# Mutating a minibinder against an MTH1187 family protein

The target is an MTH1187 family thiamine-binding protein from a Candidatus Methanomethylicia archaeon.

Target sequence: MTAIVEFTVLPLGTPGTSARQYVAKALKALKDAGYSYQLTPMGTIVEAPTIEEALKAVTIAHNSLFEEGVQRVVTVIKVDDRRDKPGMRAQEKVEAALSELKKLEGEG

Starting binder: SEFKEAIIRALIEELGYTPEQIKAEYSEENIDFAAAALEELRRRRGGDAEPSNVELLLALKFASELAAVGVLFEDPEELIRDVANLVEAYSASQ

Predicted structure:
């Protein structure tokens, strides 16, 4: 996997207190489409084999807001497409998983 | 407002910015919009709770992102409310 996107969907003009519901529904649309994602307060992270696949995930999340009656969405996308060292992100993912196991075993 | 100073402090303390990086990356106008959104949140909450560092940084992030695409200059008062809504939506995701 060589492409990572970090994105945020920003529904505008949402009525009342429902912005949280729109964001949650966008993430559900991602999950229902079979994308793995990592949610942070600063954005949603998707890793994919290509930038095209990563942007499909963003498009799904973005479009889902309009199905709920939102009339305007700004979506901010940061792309890291690293073709100079393919598999680097996969290696970081493995190292993160091993670090988690180490914490659980009490070996800090 | 006091939120402008709080935002700057959060950038330094949480993200390790230097004052030069803040000046290069963020305009005073964007910080002003972020501060205004935080004032709106404080007003909605009855003035009881101070914003968290996450909320401070989210307000600045959303204000700056909307400014970059020219949206903030359309209707600043409506967009202050939109930024306040977004700060609540994303801070609650934790």
């Amino acid at each position: 996997m060589t492409a990572i996107v970090e994105f945020t969907v920003l529904p505008l003009g949402t009525p009342g207190t429902s912005a949280r519901q729109y964001v949650a529904k966008a993430l559900k649309a991602l999950k229902d489409a079979g994308y793995s994602y990592q949610l942070t307060p600063m954005g949603t992270i998707v890793e994919a084999p290509t930038i095209e696949e990563a942007l499909k995930a963003v498009t799904i999340a973005h479009n889902s807001l309009f199905e709920e009656g939102v009339q305007r969405v700004v979506t901010v996308i940061k792309v890291d497409d690293r073709r100079d060292k393919p598999g680097m992100r996969a290696q970081e993912k493995v190292e993160a998983a091993l670090s988690e196991l180490k914490k659980l075993e009490g070996e800090g | 407002s006091e939120f402008k100073e709080a935002i700057i402090r959060a950038l330094i303390e949480e993200l390790g910015y230097t004052p030069e990086q803040i000046k290069a990356e963020y305009s005073e106008e964007n910080i002003d919009f972020a501060a205004a959104a935080l004032e709106e949140l404080r007003r909605r909450r009855g003035g009881d709770a101070e914003p968290s560092n996450v909320e401070l940084l989210l307000a600045l992030k959303f204000a700056s992102e909307l400014a970059a695409v020219g949206v903030l200059f359309e209707d600043p008062e409506e967009l202050i409310r939109d930024v306040a809504n977004l700060v609540e939506a994303y801070s609650a995701s934790q």

Nothing here was measured: all structures and effects on binding are computed predictions.

## Round 1: Leu66Tyr/Glu78Leu

Q: Binder Leu66, in helix 4, rests on target Leu10, Leu12 and Val74, while Glu78, in helix 5, grazes target Gly13. Is Leu66Tyr/Glu78Leu predicted to bind more strongly or more weakly than the starting design?

A: More weakly, so we keep the start. Tyr66 retains those partners and hydrogen-bonds to the target's Pro11 backbone, and Leu78 makes no lasting contact. Binder Glu88 gains a salt bridge to target Arg20, but binder Tyr90 loses its hydrogen bond to target Val9. The larger ring may shift the binder's fit.

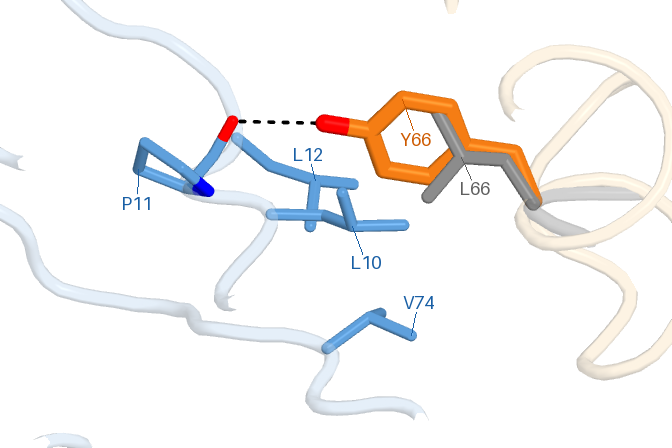
Leu66Tyr beside target Leu10, Pro11, Leu12 and Val74, with the old binder laid onto the new pose (old side chain gray, new orange, target residues blue). These views use one predicted model apiece and draw its polar contacts as dashes; the description keeps to bonds found in a majority of the models.

## Round 2: Ile31Phe/Ala92Glu

Q: Neither Ile31, in binder helix 3, nor Ala92, in helix 5, steadily touches the target. Would ordering Ile31Phe/Ala92Glu give us a better binder, going by the prediction?

A: No, an equivalent one, and the start stays. Phe31 remains off the interface, while Glu92 forms a salt bridge with target Arg20. An exposed ion pair may barely repay the cost of shedding water.

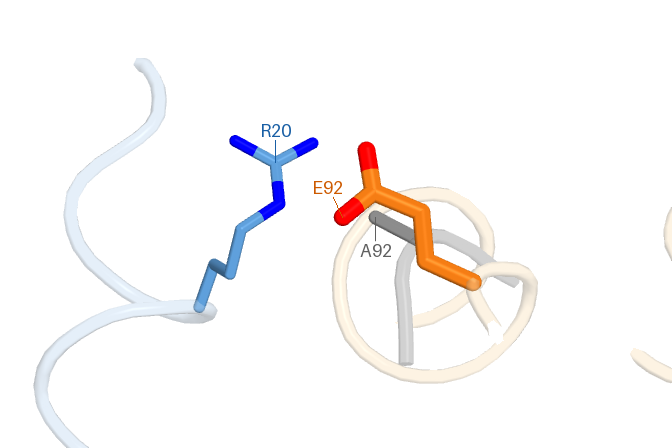
Ala92Glu with target Arg20.

## Round 3: Asn85Tyr/Gln94Leu

Q: Binder Asn85, in helix 5, brushes target Thr14, Gly16 and Ala19, and terminal Gln94 has no regular partner. Does predicted binding survive Asn85Tyr/Gln94Leu intact?

A: No, it weakens, and we discard the pair. Tyr85 lies against target Pro15 and Gly16, and Leu94 against target Thr40 and Pro41. These added contacts do not explain the loss.

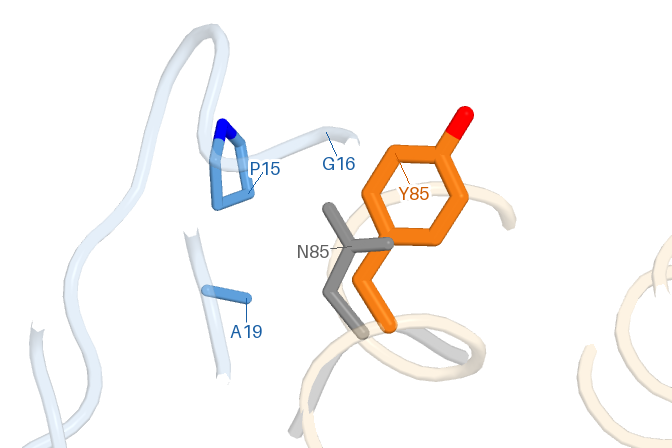
Asn85Tyr near target Pro15, Gly16 and Ala19, with the old binder laid onto the new pose.

## Round 4: Leu15Gln/Glu88Asp

Q: Binder Leu15, in helix 1, is off the interface, and Glu88, in helix 5, only skims target Arg20. Does Leu15Gln/Glu88Asp impair modelled binding?

A: No, it improves it, and this becomes the running best. Asp88 hydrogen-bonds to target Ser18 and forms a salt bridge with Arg20, while binder Arg44 and Asn85 settle against target Thr17. The shorter acid plausibly lets this loop sit closer, although Gln15, still without contacts, could contribute indirectly.

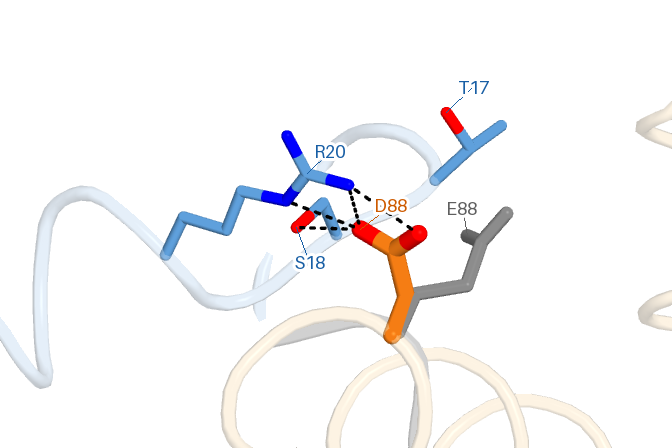
Glu88Asp with target Thr17, Ser18 and Arg20.

## Round 5: Leu58Phe/Glu65Leu

Q: In binder helix 4, Leu58 leans on target Met42 and Glu65 on target Val76. Would Leu58Phe/Glu65Leu be a predicted step backward?

A: Yes, modelled binding worsens, so the running best stands. Both keep their partners, with Phe58 also reaching target Pro41 and Leu65 reaching target Leu10. Extra nonpolar contact brings no benefit here, and the contacts do not show why.

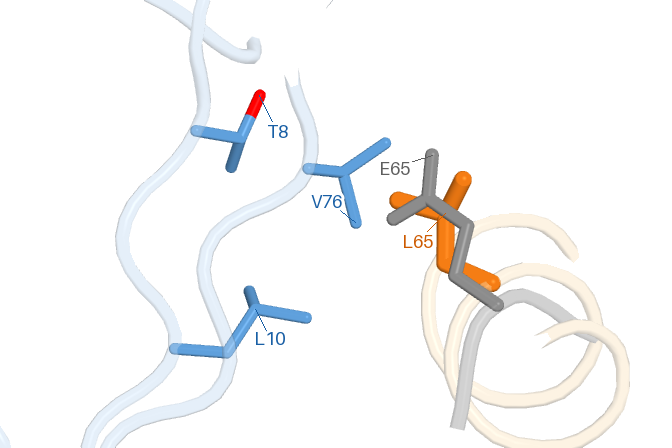
Glu65Leu with target Thr8, Leu10 and Val76.

## Round 6: Phe62Arg/Phe73Trp

Q: Binder Phe62, in helix 4, covers target Leu10, while loop residue Phe73 has no stable contact. How does Phe62Arg/Phe73Trp affect the computed thermodynamic favourability of binding?

A: It goes down sharply, and neither mutation is kept. Arg62 still meets target Leu10, Trp73 finds no partner, and the binder's hold on target Thr17 loosens. Burying a charge against a nonpolar strand is the likely cost.

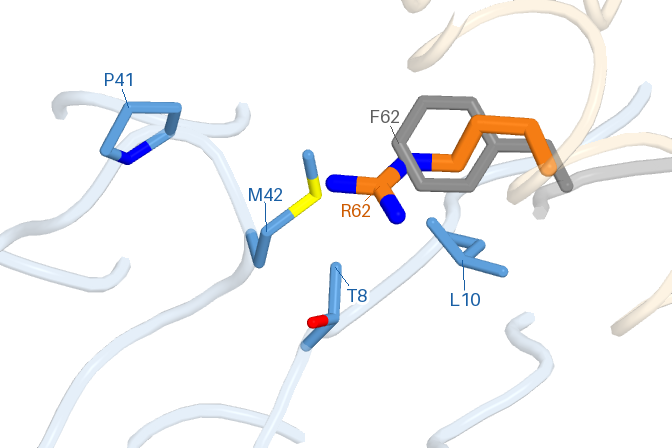
Phe62Arg with target Thr8, Leu10, Pro41 and Met42.

## Round 7: Val71Asp/Asn85Val/Tyr90Leu/Ala92Glu

Q: Binder loop residue Val71 grazes target Leu12, Arg72 and Val74. In helix 5, Asn85 now meets target Thr17, Ser18 and Ala19, and Ala92 touches target Arg20. Binder Tyr90 sits on target Thr8 and Val23 and hydrogen-bonds to the Val9 backbone. Is Val71Asp/Asn85Val/Tyr90Leu/Ala92Glu a stronger or weaker predicted binder than the running best?

A: Far weaker, and it is dropped. No reliable bound arrangement emerges, so there are no new contacts to read. Leucine cannot supply tyrosine's hydroxyl, which makes position 90 a suspect, but any of the four could contribute.

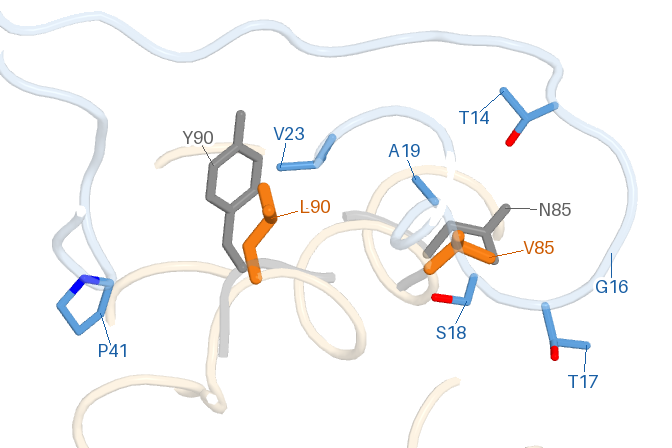
Asn85Val and Tyr90Leu near target Thr17, Ser18, Ala19 and Val23, with the variant laid onto the earlier design's pose.

## Round 8: Leu58Lys/Asp82Tyr

Q: Binder Leu58 touches target Met42, and Asp82, in helix 5, nestles against target Leu12 and hydrogen-bonds to the Gly13 backbone. Would ordering Leu58Lys/Asp82Tyr give us a better predicted binder?

A: No, a much worse one, which we set aside. The binder cannot be placed with confidence. Lysine may be a poor neighbour for methionine, and tyrosine may not reproduce the short aspartate's backbone bond.

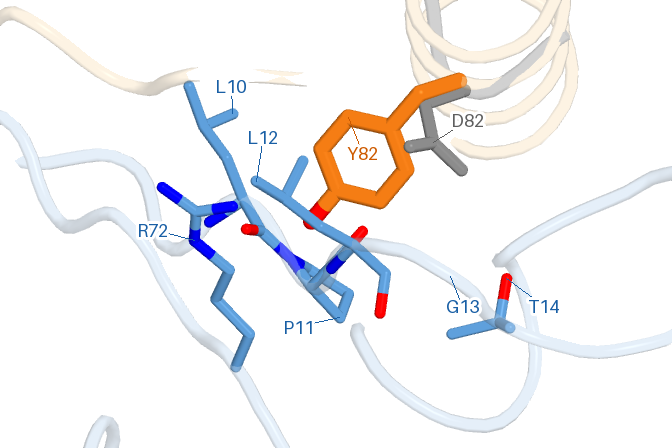
Asp82Tyr near target Leu10, Leu12 and Gly13, with the variant laid onto the earlier design's pose.

## Round 9: Leu72Gln/Asp88Ser

Q: Binder loop residue Leu72 has no steady partner, whereas Asp88 engages target Ser18 and Arg20. Does modelled binding come through Leu72Gln/Asp88Ser intact?

A: No, it weakens, and the running best is unchanged. Neither new residue holds the target, and binder Arg44 and Asn85 let go of target Thr17. Removing the acid probably unsettles the fit along this loop.

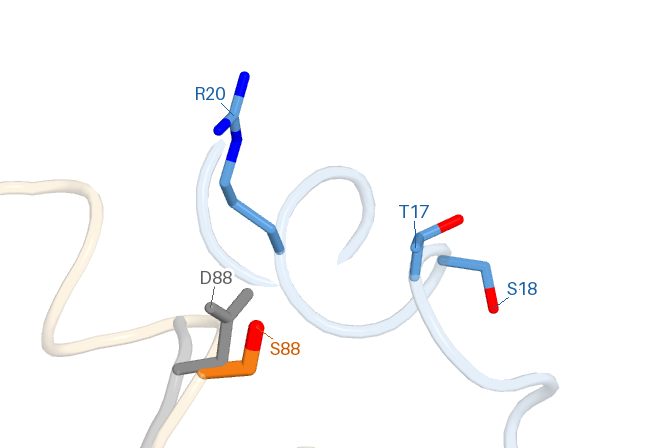
Asp88Ser with target Thr17, Ser18 and Arg20.

## Round 10: Arg44Asn/Asp88Glu/Ala89Tyr/Ala92Tyr

Q: Arg44, in binder helix 3, hydrogen-bonds to the target's Thr17 backbone. In helix 5, Asp88 holds target Ser18 and Arg20, Ala89 touches target Ala19 and Arg20, and Ala92 touches target Arg20. Does Arg44Asn/Asp88Glu/Ala89Tyr/Ala92Tyr impair predicted binding?

A: Yes, it does, and all four are discarded. Asn44 and Glu88 lose hold of the target. Tyr89 reaches target Thr14, Gly16 and Tyr22, and Tyr92 meets target Ala19. Large rings may push helix 5 away from Arg20.

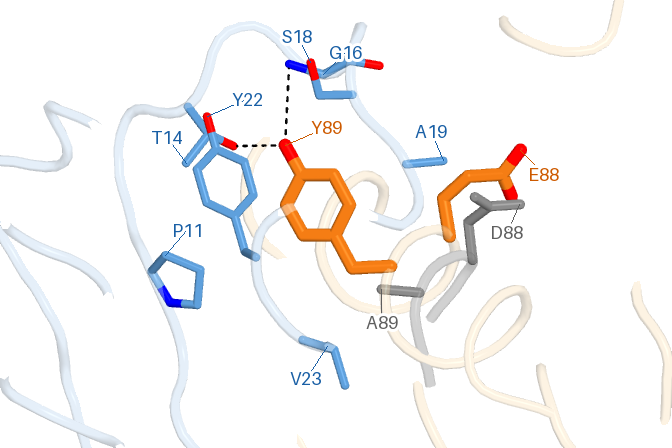
Ala89Tyr and Asp88Glu with target Thr14, Gly16, Ser18, Ala19 and Tyr22.

## Round 11: Val71Tyr/Asp88Ser

Q: Binder Val71 lightly touches target Leu12, Arg72 and Val74, and Asp88 pairs with target Ser18 and Arg20. Would Val71Tyr/Asp88Ser be a step backward in the prediction?

A: Yes, a large one, so we keep neither. Tyr71 presses on target Leu12 and Arg72. Ser88 hydrogen-bonds to target Arg20 but cannot match its charge, and the Thr17 contacts vanish. The drop exceeds round 9's, hinting that Tyr71 adds its own cost.

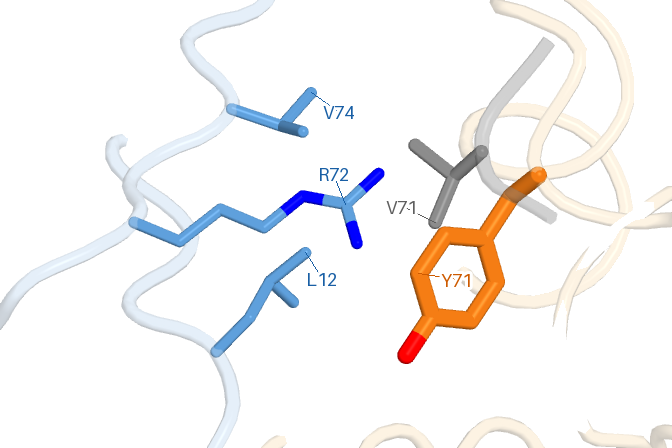
Val71Tyr with target Leu12, Arg72 and Val74.

## Round 12: Leu58Ile/Asp82Gly

Q: Binder Leu58 rests on target Met42, and Asp82 on target Leu12 and Gly13. What does Leu58Ile/Asp82Gly do to the computed thermodynamic favourability of binding?

A: It falls steeply, and the running best stays. Ile58 touches target Pro41 and Met42, but Gly82 loses the hydrogen bond and merely brushes target Leu10. Binder Phe62 leaves Leu10, and binder Arg44 leaves target Thr17. Despite a new salt bridge from binder Glu65 to target Lys78, losing Asp82 may unseat the interface.

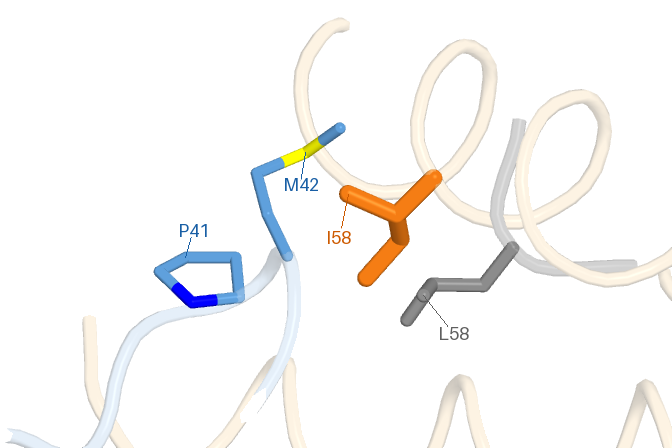
Leu58Ile with target Pro41 and Met42.

## Round 13: Asn85Ser/Asp88Thr

Q: Binder Asn85 lies along target Thr17, Ser18 and Ala19, and Asp88 bonds to target Ser18 and Arg20. Is Asn85Ser/Asp88Thr predicted to be stronger or weaker than the running best?

A: Much weaker, and it goes no further. Ser85 only skims the target loop, Thr88 hardly reaches target Arg20, and binder Arg44 releases target Thr17. Small neutral side chains seem unable to sustain this polar network.

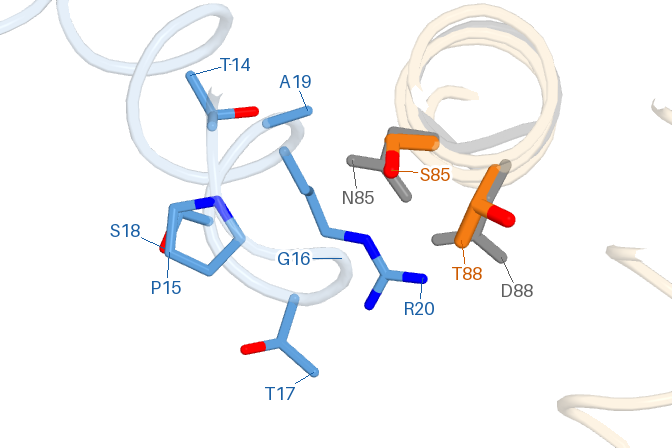
Asn85Ser and Asp88Thr along the target stretch from Thr14 to Arg20.

## Round 14: Leu58Phe/Leu86Tyr

Q: Binder Leu58 contacts target Met42, and Leu86, in helix 5, sits on target Leu10 and Pro11. Would ordering Leu58Phe/Leu86Tyr give us a better modelled binder?

A: No, a far worse one, so nothing carries forward. Phe58 trades target Met42 for Pro41. Tyr86 keeps its partners and hydrogen-bonds to the target's Pro11 backbone, while binder Asp88 loses target Ser18. The rings may be too bulky for a close fit.

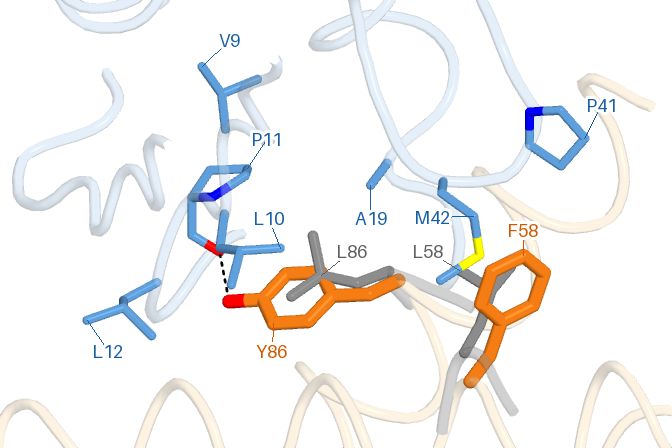
Leu86Tyr and Leu58Phe with target Leu10, Pro11, Pro41 and Met42.

## Round 15: Ser1Gly/Leu60Ile/Leu86Val/Ser93Leu

Q: Binder Ser1, at the N-terminus, and Leu60, in helix 4, are off the interface. In helix 5, Leu86 meets target Leu10 and Pro11, and Ser93 meets target Leu39. Does predicted binding survive Ser1Gly/Leu60Ile/Leu86Val/Ser93Leu intact?

A: Yes, and it improves, giving a new running best. Gly1 and Ile60 stay clear of the target, Val86 keeps its partners, and Leu93 spans target Leu27 and Leu39. Binder Leu57 gains target Met42, and binder Ala89 gains target Val23. Closer nonpolar packing may outweigh Asp88's lost bond to target Ser18 and binder Arg45's approach to the like-charged target Arg20, though no mutation is isolated.

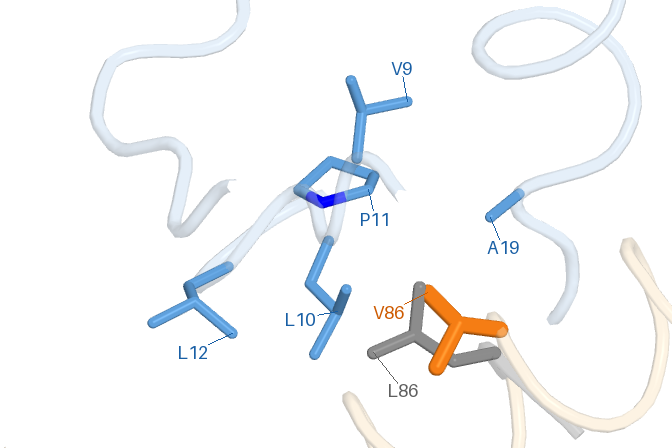
Leu86Val with target Val9, Leu10, Pro11, Leu12 and Ala19.

## Round 16: Phe73Glu/Leu79Gly

Q: Binder loop residue Phe73 has no lasting contact, and Leu79, in helix 5, rests on target Leu12. Does Phe73Glu/Leu79Gly impair modelled binding?

A: No, it improves it, and both are kept. Neither new residue holds the target, but binder Val71 now settles on target Leu12 and binder Val69 on target Val74. Meanwhile, binder Asn85 leaves target Thr17 and binder Val86 leaves target Pro11. Removing bulk may let the binder's loop move in, though the contacts explain the gain only partly.

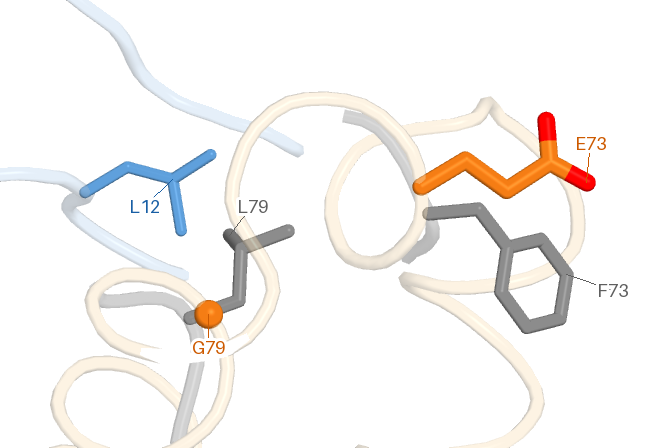
Leu79Gly and Phe73Glu with target Leu12.

## The overall best design

The round 16 design carries Ser1Gly/Leu15Gln/Leu60Ile/Phe73Glu/Leu79Gly/Leu86Val/Glu88Asp/Ser93Leu. It is predicted to bind far better than the start, with a confidently modelled interface.

Final binder: GEFKEAIIRALIEEQGYTPEQIKAEYSEENIDFAAAALEELRRRRGGDAEPSNVELLLAIKFASELAAVGVLEEDPEEGIRDVANVVDAYSALQ

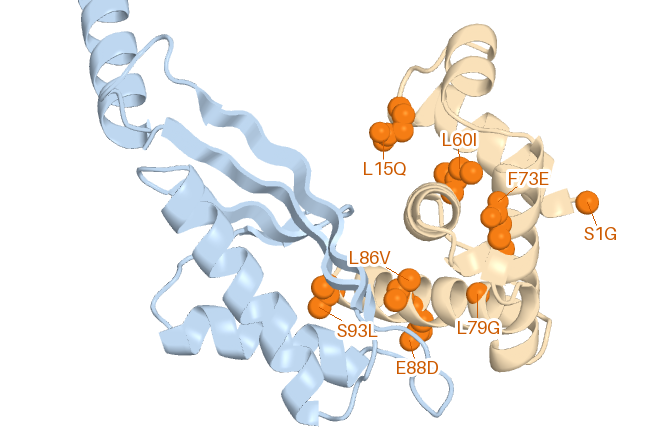
The final complex, with the target pale blue, the binder pale orange and side chains that differ from the start as orange spheres.

## What this target wants

The predictions favor a close-fitting nonpolar core. Binder Phe62, Leu66 and Val86 cover target Leu10, with Leu66, Val69 and Val71 spreading over target Leu12 and Val74. Binder Leu57 and Leu58 meet target Met42, and Leu93 reaches target Leu27 and Leu39. A small side chain suits binder position 89, beside target Ala19, Arg20 and Val23.

Around that core, they favor precisely placed polar groups: binder Asp82 for the target's Gly13 backbone, Tyr90 for its Val9 backbone, Arg44 for its Thr17 backbone, and the short acid Asp88 for its Arg20.

They disfavor variants that put a charge at binder position 58 or 62, replace Asp82 or Asp88, or bring larger rings to positions 58, 66, 71, 85, 86 or 89. Because mutations always came in groups, these preferences are inferences. Added contacts often accompany weaker predicted binding, so judge each mutation by the fit of the whole interface.